Substitutions in a nanobody modeled against CheY

The target was the chemotaxis response regulator CheY from Propionispora.

Target sequence: MPRILIVDDSRLFRDSLKKMIEPRLSSEYAEAANGIEALEKHRSFQPDIIFTGIVMPPPDGIALLKIISEIDNKAVLVIISALGSQPAVYKECMTAGAFAVLTKPLKHEMILSVINSIQSELKIGV

Starting nanobody, numbered sequentially: QVQLQESGGGLVQAGGSLRLSCAASGSIDFIEGMGWYRQAPGKQREFVAISLFRAKDYAGSVKGRFTISRDNAKNTVYLQMNSLEPEDTAVYYCNVEVYDGSYWGQGTQVTVSA

Predicted complex (target, then binder):
Amino acid sequence: MPRILIVDDSRLFRDSLKKMIEPRLSSEYAEAANGIEALEKHRSFQPDIIFTGIVMPPPDGIALLKIISEIDNKAVLVIISALGSQPAVYKECMTAGAFAVLTKPLKHEMILSVINSIQSELKIGV
Amino acid sequence: QVQLQESGGGLVQAGGSLRLSCAASGSIDFIEGMGWYRQAPGKQREFVAISLFRAKDYAGSVKGRFTISRDNAKNTVYLQMNSLEPEDTAVYYCNVEVYDGSYWGQGTQVTVSA
């Protein structure tokens, strides 16, 4: 079973995202409300897939992406951007190795397409 | 705000190949997704493929035969269509998803003869 870490300060958002994923991919979940918790959970939970927002107290989602990408070459990182983020933010996510960058509010079909891609191309959760 | 230029359609025999392309231009902050839909005569428009940067997804009917790819420097998405069947005959539409909307091309005809 793949291990999924969801990083966002909103419990309602984390629960909503789980509900979008659960029908397509049977998984174990861990949650973090900020970047410090996310780094602890990365060590303790060893996630296969990480969904993270950007805007949070340091380390923010961009810093988190860079830190984890340097120490973990297996985890799939999906960035969830706030509406109206500046173009430089998107470019930085793509350069740092994000698997996908999605925009809030999340479109159900976009999450499903990311999950389908992870399953078929990366053989996670097959 | 986003303009789409499609190309690459045409007539091909069954078993043949075509490559569609779609270039996006205009006031573009970030393209969340670029993809393809198709509509055969008398049918509803259906999903074919999408690229969400590195993530790619396909309709079951085209998986293994079609490959989507993206040139981020040119904001261009491609659909390589191999092993074409008469059932692939349709108008193919480029779709671009940005945070403030969904944009569609004018469509390009693909006709696969037996």

All structures here were modeled, and every binding effect is a prediction drawn from them, not a measurement.

The first trial made L52Y+R54S in the nanobody's CDR2. L52 had packed against target M110, while R54 lay against target G97 and F99, with a main-chain hydrogen bond to F99. The variant ranked far worse and was dropped. It could not be placed reliably on the target, leaving the cause unresolved.

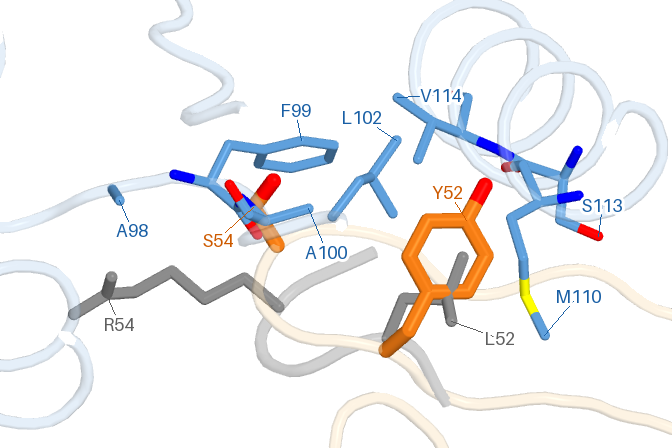
L52Y+R54S overlaid on the earlier pose near target F99 and M110, with old side chains gray, new ones orange and target residues blue. Only one of the repeated predictions is pictured each time, with dashes for its possible hydrogen bonds; the description keeps to bonds found in a majority of the models.

F53G+Y99D replaced the CDR2 ring touching target M94 and the CDR3 ring touching target L83 and T103. Predicted affinity was higher, and this became the best design so far. G53 only grazed the target, and D99 met target S85. Binder E32 gained a hydrogen bond to T103 but lost its salt bridge to target K107. Shedding bulk may have let the loops settle differently.

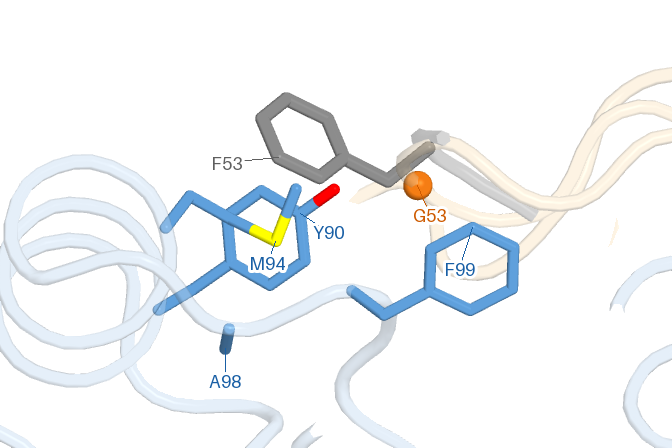
F53G beside target Y90, M94 and F99.

G53F+A55T restored the ring where glycine had skimmed target Y90, M94 and F99, and enlarged an alanine resting on target F99 and V114. The predicted effect was strongly negative, and both were discarded. No dependable pose emerged, though crowding at either position was conceivable.

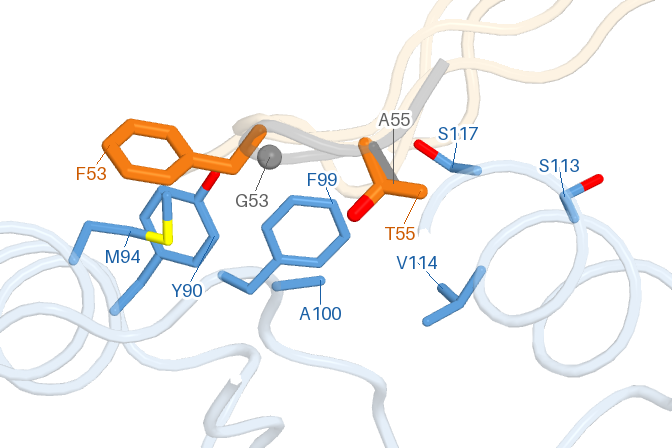
G53F+A55T overlaid on the earlier pose near target M94, F99 and V114.

G53D put a carboxylate at the same lightly touching glycine. It ranked worse, so glycine stayed. D53 hydrogen-bonded to target Y90 and the backbone of target V101, and packed against Y90, M94 and A100. The new bonds perhaps failed to repay the cost of stripping water from a charge in largely nonpolar surroundings.

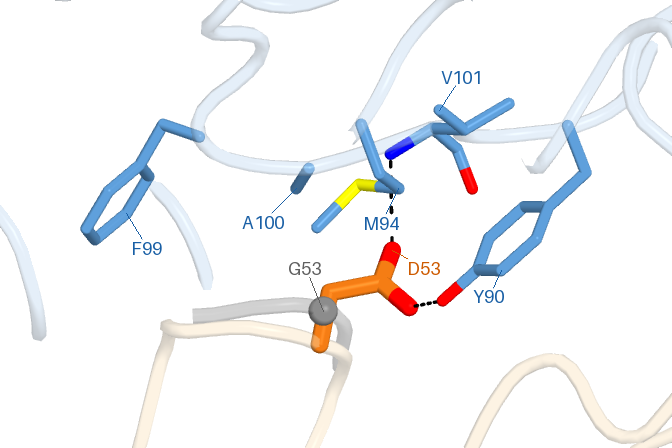
G53D among target Y90, M94, A100 and V101.

F30Y+E32T+D99E altered CDR1 and CDR3. F30 had touched target S85, Y90 and T103, E32 had hydrogen-bonded to T103, and D99 had touched S85. Predicted affinity was much lower, and the set was rejected. Y30 now met target P87, T32 met Y90, and E99 remained on S85. Threonine's short reach probably cost the T103 bonds, although its share of the decline was not isolated.

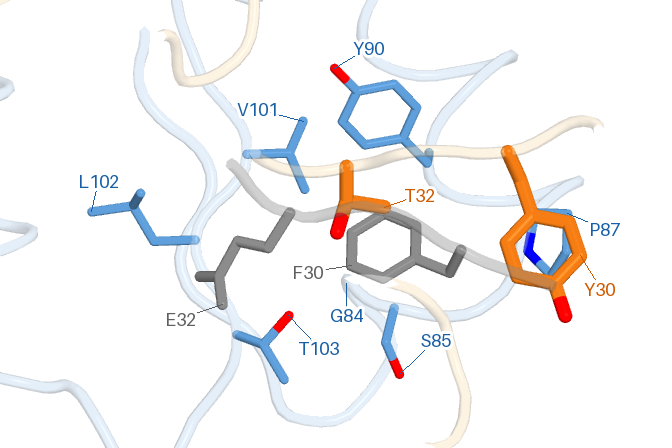
F30Y+E32T near target P87, Y90 and T103.

L52I+R54Y changed the leucine on target M110 and the arginine whose side chain bonded to the backbone of target M94 and A98. The pair ranked far worse and was set aside. I52 still touched M110. Y54 packed against M94 and target F99 and kept the main-chain bond to F99, but lacked arginine's side-chain bonds. A rigid ring may have suited this site less than a flexible, charged chain.

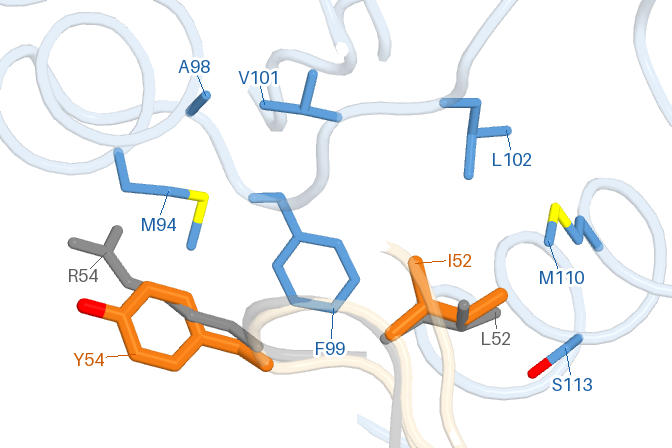
L52I+R54Y near target M94, A98, F99 and M110.

A55S+D99Y added a hydroxyl to the alanine on target F99 and V114 and restored tyrosine in place of the aspartate on target S85. The predicted effect was sharply negative, and neither was kept. S55 bonded to target S117 and Y99 reached target T103, but binder E32 and D57 lost bonds to T103 and target S113, respectively. The new contacts may have come at the expense of better ones.

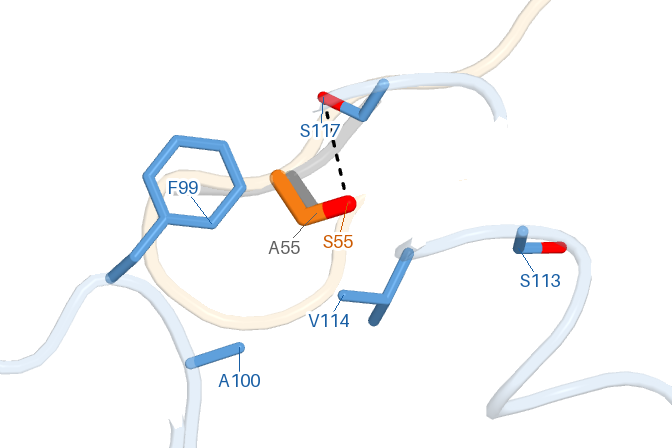
A55S beside target F99, V114 and S117.

L52I was then tried alone, at the leucine touching target M110. It ranked better and became the best design so far. I52 reached target V114 as well as M110, while binder I50 lost contact with M110. Isoleucine branches closer to the backbone, which apparently suited this hydrophobic helix face. The result also implicated R54Y in the earlier pair's decline.

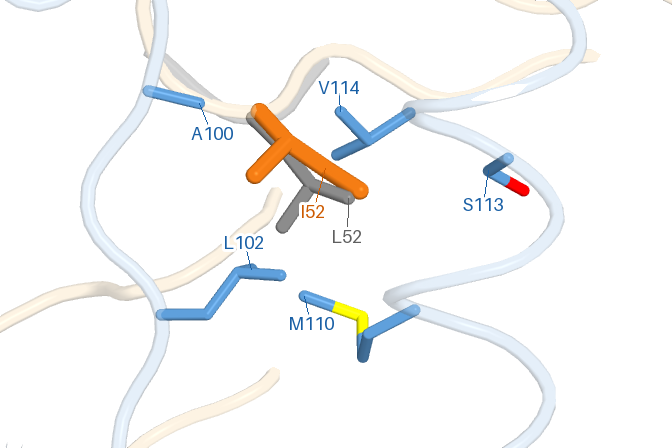
L52I beside target M110 and V114.

G33Y placed a ring on a CDR1 glycine that had only brushed target M110. Predicted affinity fell steeply, and glycine was retained. Y33 packed against M110, but binder F30 lost target G84 and T103, and E32 lost target L102. The added bulk probably displaced the loop.

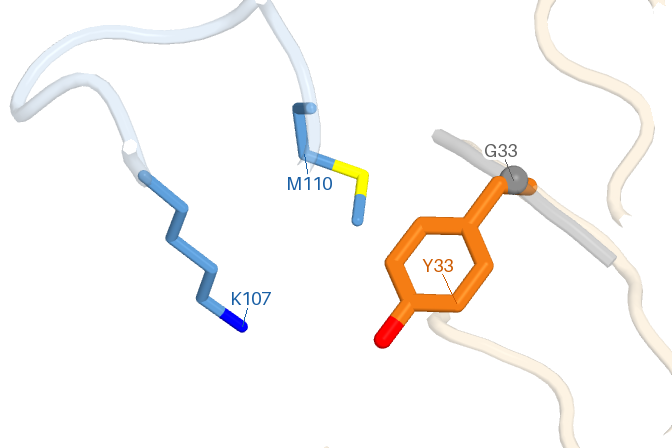
G33Y near target K107 and M110.

D57W+Y58K replaced the CDR2 aspartate hydrogen-bonded to target S113 and N116, along with a tyrosine that made no lasting contact. The variant ranked far worse and was abandoned. W57 lay against target N116 and S120 without those bonds, and K58 found no steady partner. Losing an acceptor suited to this polar patch was a plausible cause, though Y58K could also have disturbed the nanobody itself.

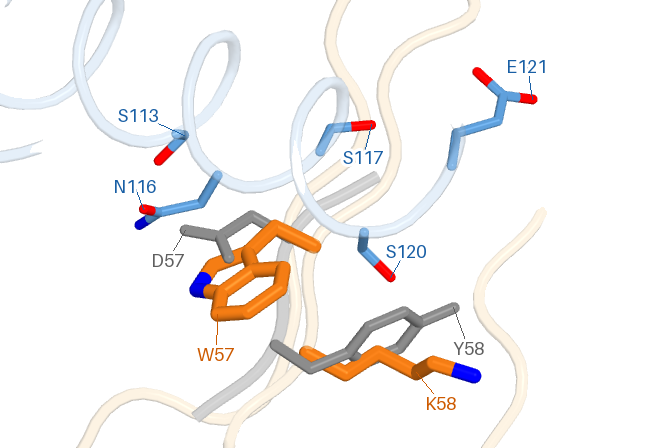
D57W+Y58K near target S113, N116 and S120.

R54K exchanged one positive side chain for another, where arginine had packed against target M94 and F99 and bonded to the backbone of target M94 and A98. Predicted affinity was essentially unchanged, and arginine stayed. K54 preserved the packing and the main-chain bond to F99 without the side-chain bonds. Those bonds therefore seemed dispensable, given a long, flexible, positive residue.

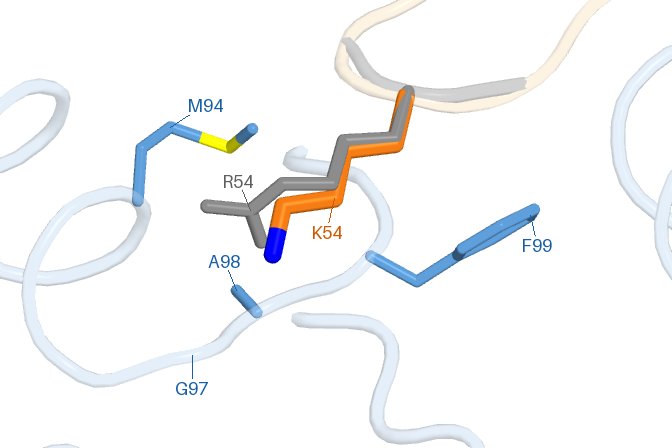
R54K beside target M94, A98 and F99.

E32W+R54V+A55M replaced the glutamate engaging target T103 and K107, the arginine along target M94 and F99, and the alanine on F99 and V114. The predicted effect was strongly negative, and all were discarded. The model gave no trustworthy arrangement of the complex, so no single substitution could be blamed.

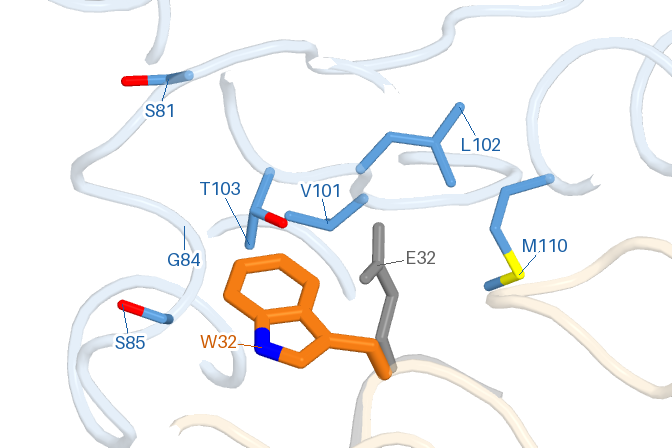
E32W overlaid on the earlier pose near target L102, T103 and M110.

In D29E+F30H+G101Y, binder D29 had grazed target P87, F30 had covered target G84, S85, Y90 and T103, and binder G101 had grazed target K107. The combination ranked worse and was not kept. E29 and H30 both met P87, but H30 lacked the G84 and T103 contacts, and Y101 still scarcely reached K107. Binder E32 lost a bond to T103 and D99 left S85, suggesting that the loops had slipped.

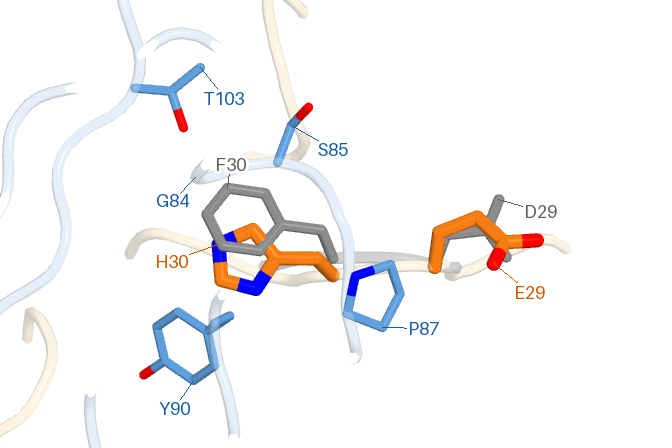
D29E+F30H near target S85, P87 and Y90.

D29S+F30P+D99P revisited the aspartate near target P87 and the ring spanning target G84, S85, Y90 and T103, and replaced the aspartate on S85. Predicted affinity was higher, making this the best design so far. S29 only skimmed S85, P30 fitted against target S85, Q86, P87 and Y90, and P99 touched S85 and T103. The backbone of binder G101 gained a bond to target K107. Proline restricts backbone motion and may have steadied both loops, but the individual contributions were not separated.

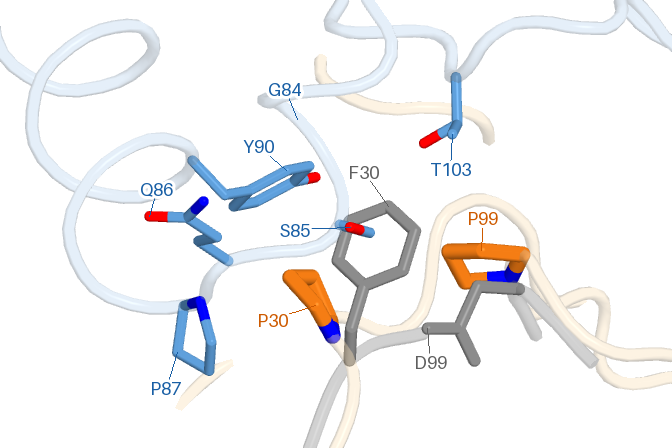
F30P+D99P against target S85, Q86, P87, Y90 and T103.

G53F was next tested alone, at the glycine lying lightly over target Y90, M94, F99 and A100. It ranked far worse and was rejected. F53 packed only against M94. Since aspartate had also lowered predicted affinity, this position seemed to need glycine's small size or backbone freedom.

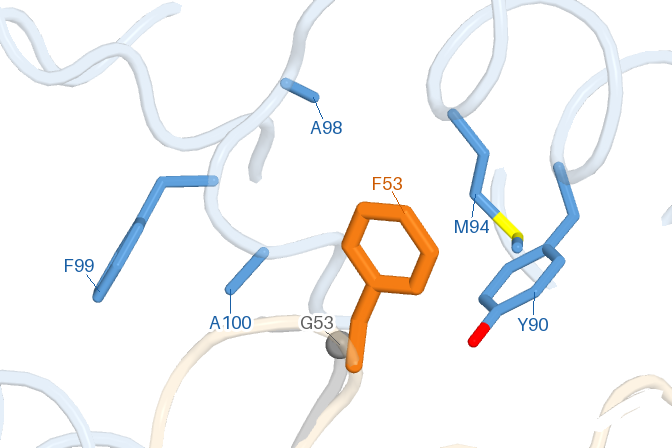
G53F near target Y90, M94 and F99.

G33R+P99I changed the glycine near target M110 and the proline on target S85 and T103. The predicted effect was heavily negative, and neither was carried forward. R33 packed against M110, while I99 kept only S85. The backbone bonds from binder V98 and G101 to target K107 disappeared, consistent with CDR3 shifting through crowding, loss of proline's rigidity, or both.

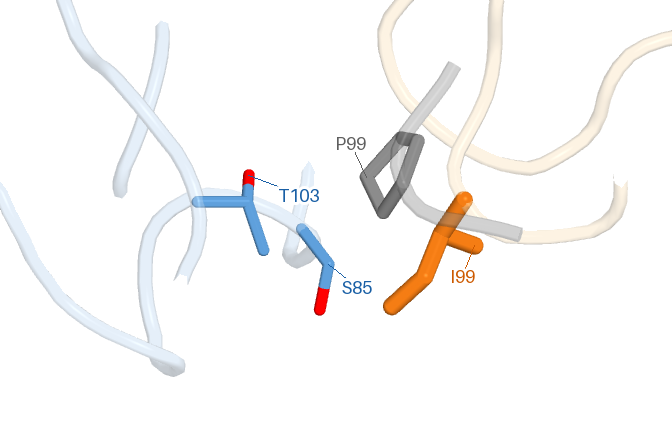
P99I beside target S85 and T103.

E32D+E97D shortened two binder glutamates. E32 had bonded to the side chain and backbone of target T103, while E97 had formed a salt bridge with target K107 and touched target M110. Predicted affinity was much lower, so the glutamates stayed. D32 lost the bond to the T103 backbone, and D97 kept the salt bridge but left M110. With charge unchanged, reach probably mattered at one or both positions.

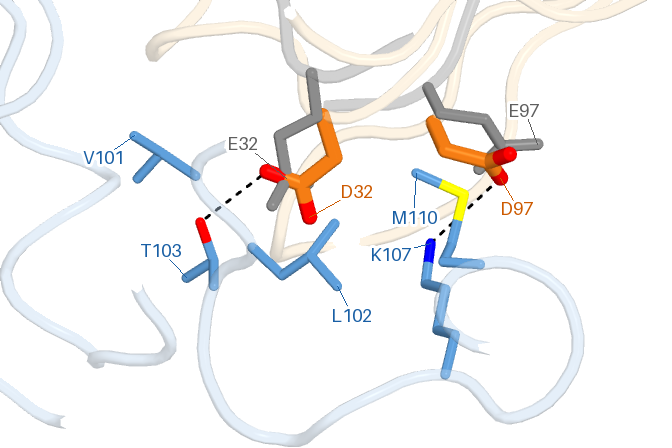
E32D+E97D near target T103, K107 and M110.

S29K+P30V+G33W altered the serine near target S85, the proline against target S85, Q86, P87 and Y90, and the glycine near target M110. It ranked far worse and was dropped. K29 met P87, V30 lost Q86, and W33 pressed against target K107 and M110. Binder E32 lost its bond to the target T103 backbone, and V98 its bond to K107. Bulk at binder position 33 was again a likely contributor.

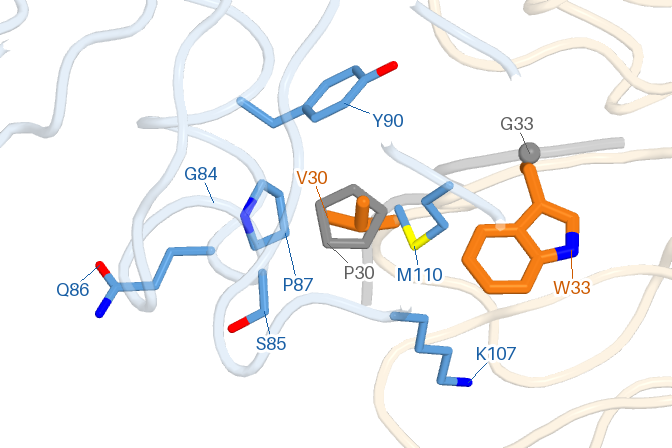
P30V+G33W near target Q86, P87, K107 and M110.

The best design overall carried D29S+F30P+L52I+F53G+Y99P relative to the start. It ranked far better than the starting nanobody, and its interface was modeled with confidence.

Final sequence: QVQLQESGGGLVQAGGSLRLSCAASGSISPIEGMGWYRQAPGKQREFVAISIGRAKDYAGSVKGRFTISRDNAKNTVYLQMNSLEPEDTAVYYCNVEVPDGSYWGQGTQVTVSA

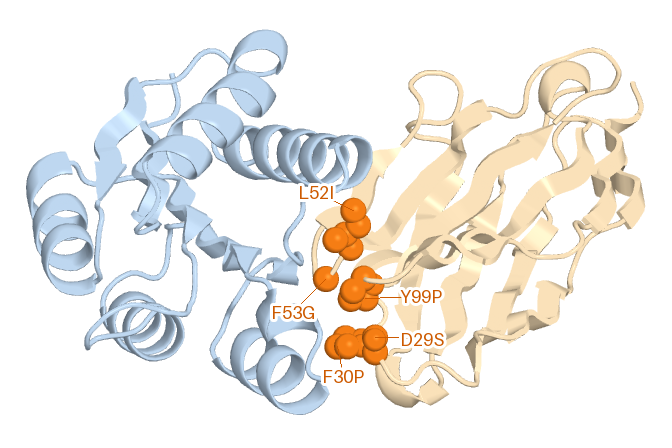
The final complex, with the target pale blue, the binder pale orange and side chains differing from the start as orange spheres.

For this target, the predictions favor compact nonpolar residues among well-placed polar ones. In CDR2, they favor isoleucine at 52 against target M110 and V114, a long positive residue at 54 with a main-chain bond to target F99, alanine at 55, and aspartate at 57 to bond with target S113 and N116. In CDR1 and CDR3, they favor glutamates at binder positions 32 and 97 to reach target T103 and K107, and prolines at 30 and 99 around target S85. Of these preferences, only those at 52 and 54 were examined by single substitutions.

The predictions disfavor replacing the glycines at binder positions 33 and 53, placing a ring at 54, or shortening both glutamates. Added contacts often accompanied lower predicted affinity, so a new contact is best judged alongside any it displaces, particularly the hydrogen bonds to target T103 and K107.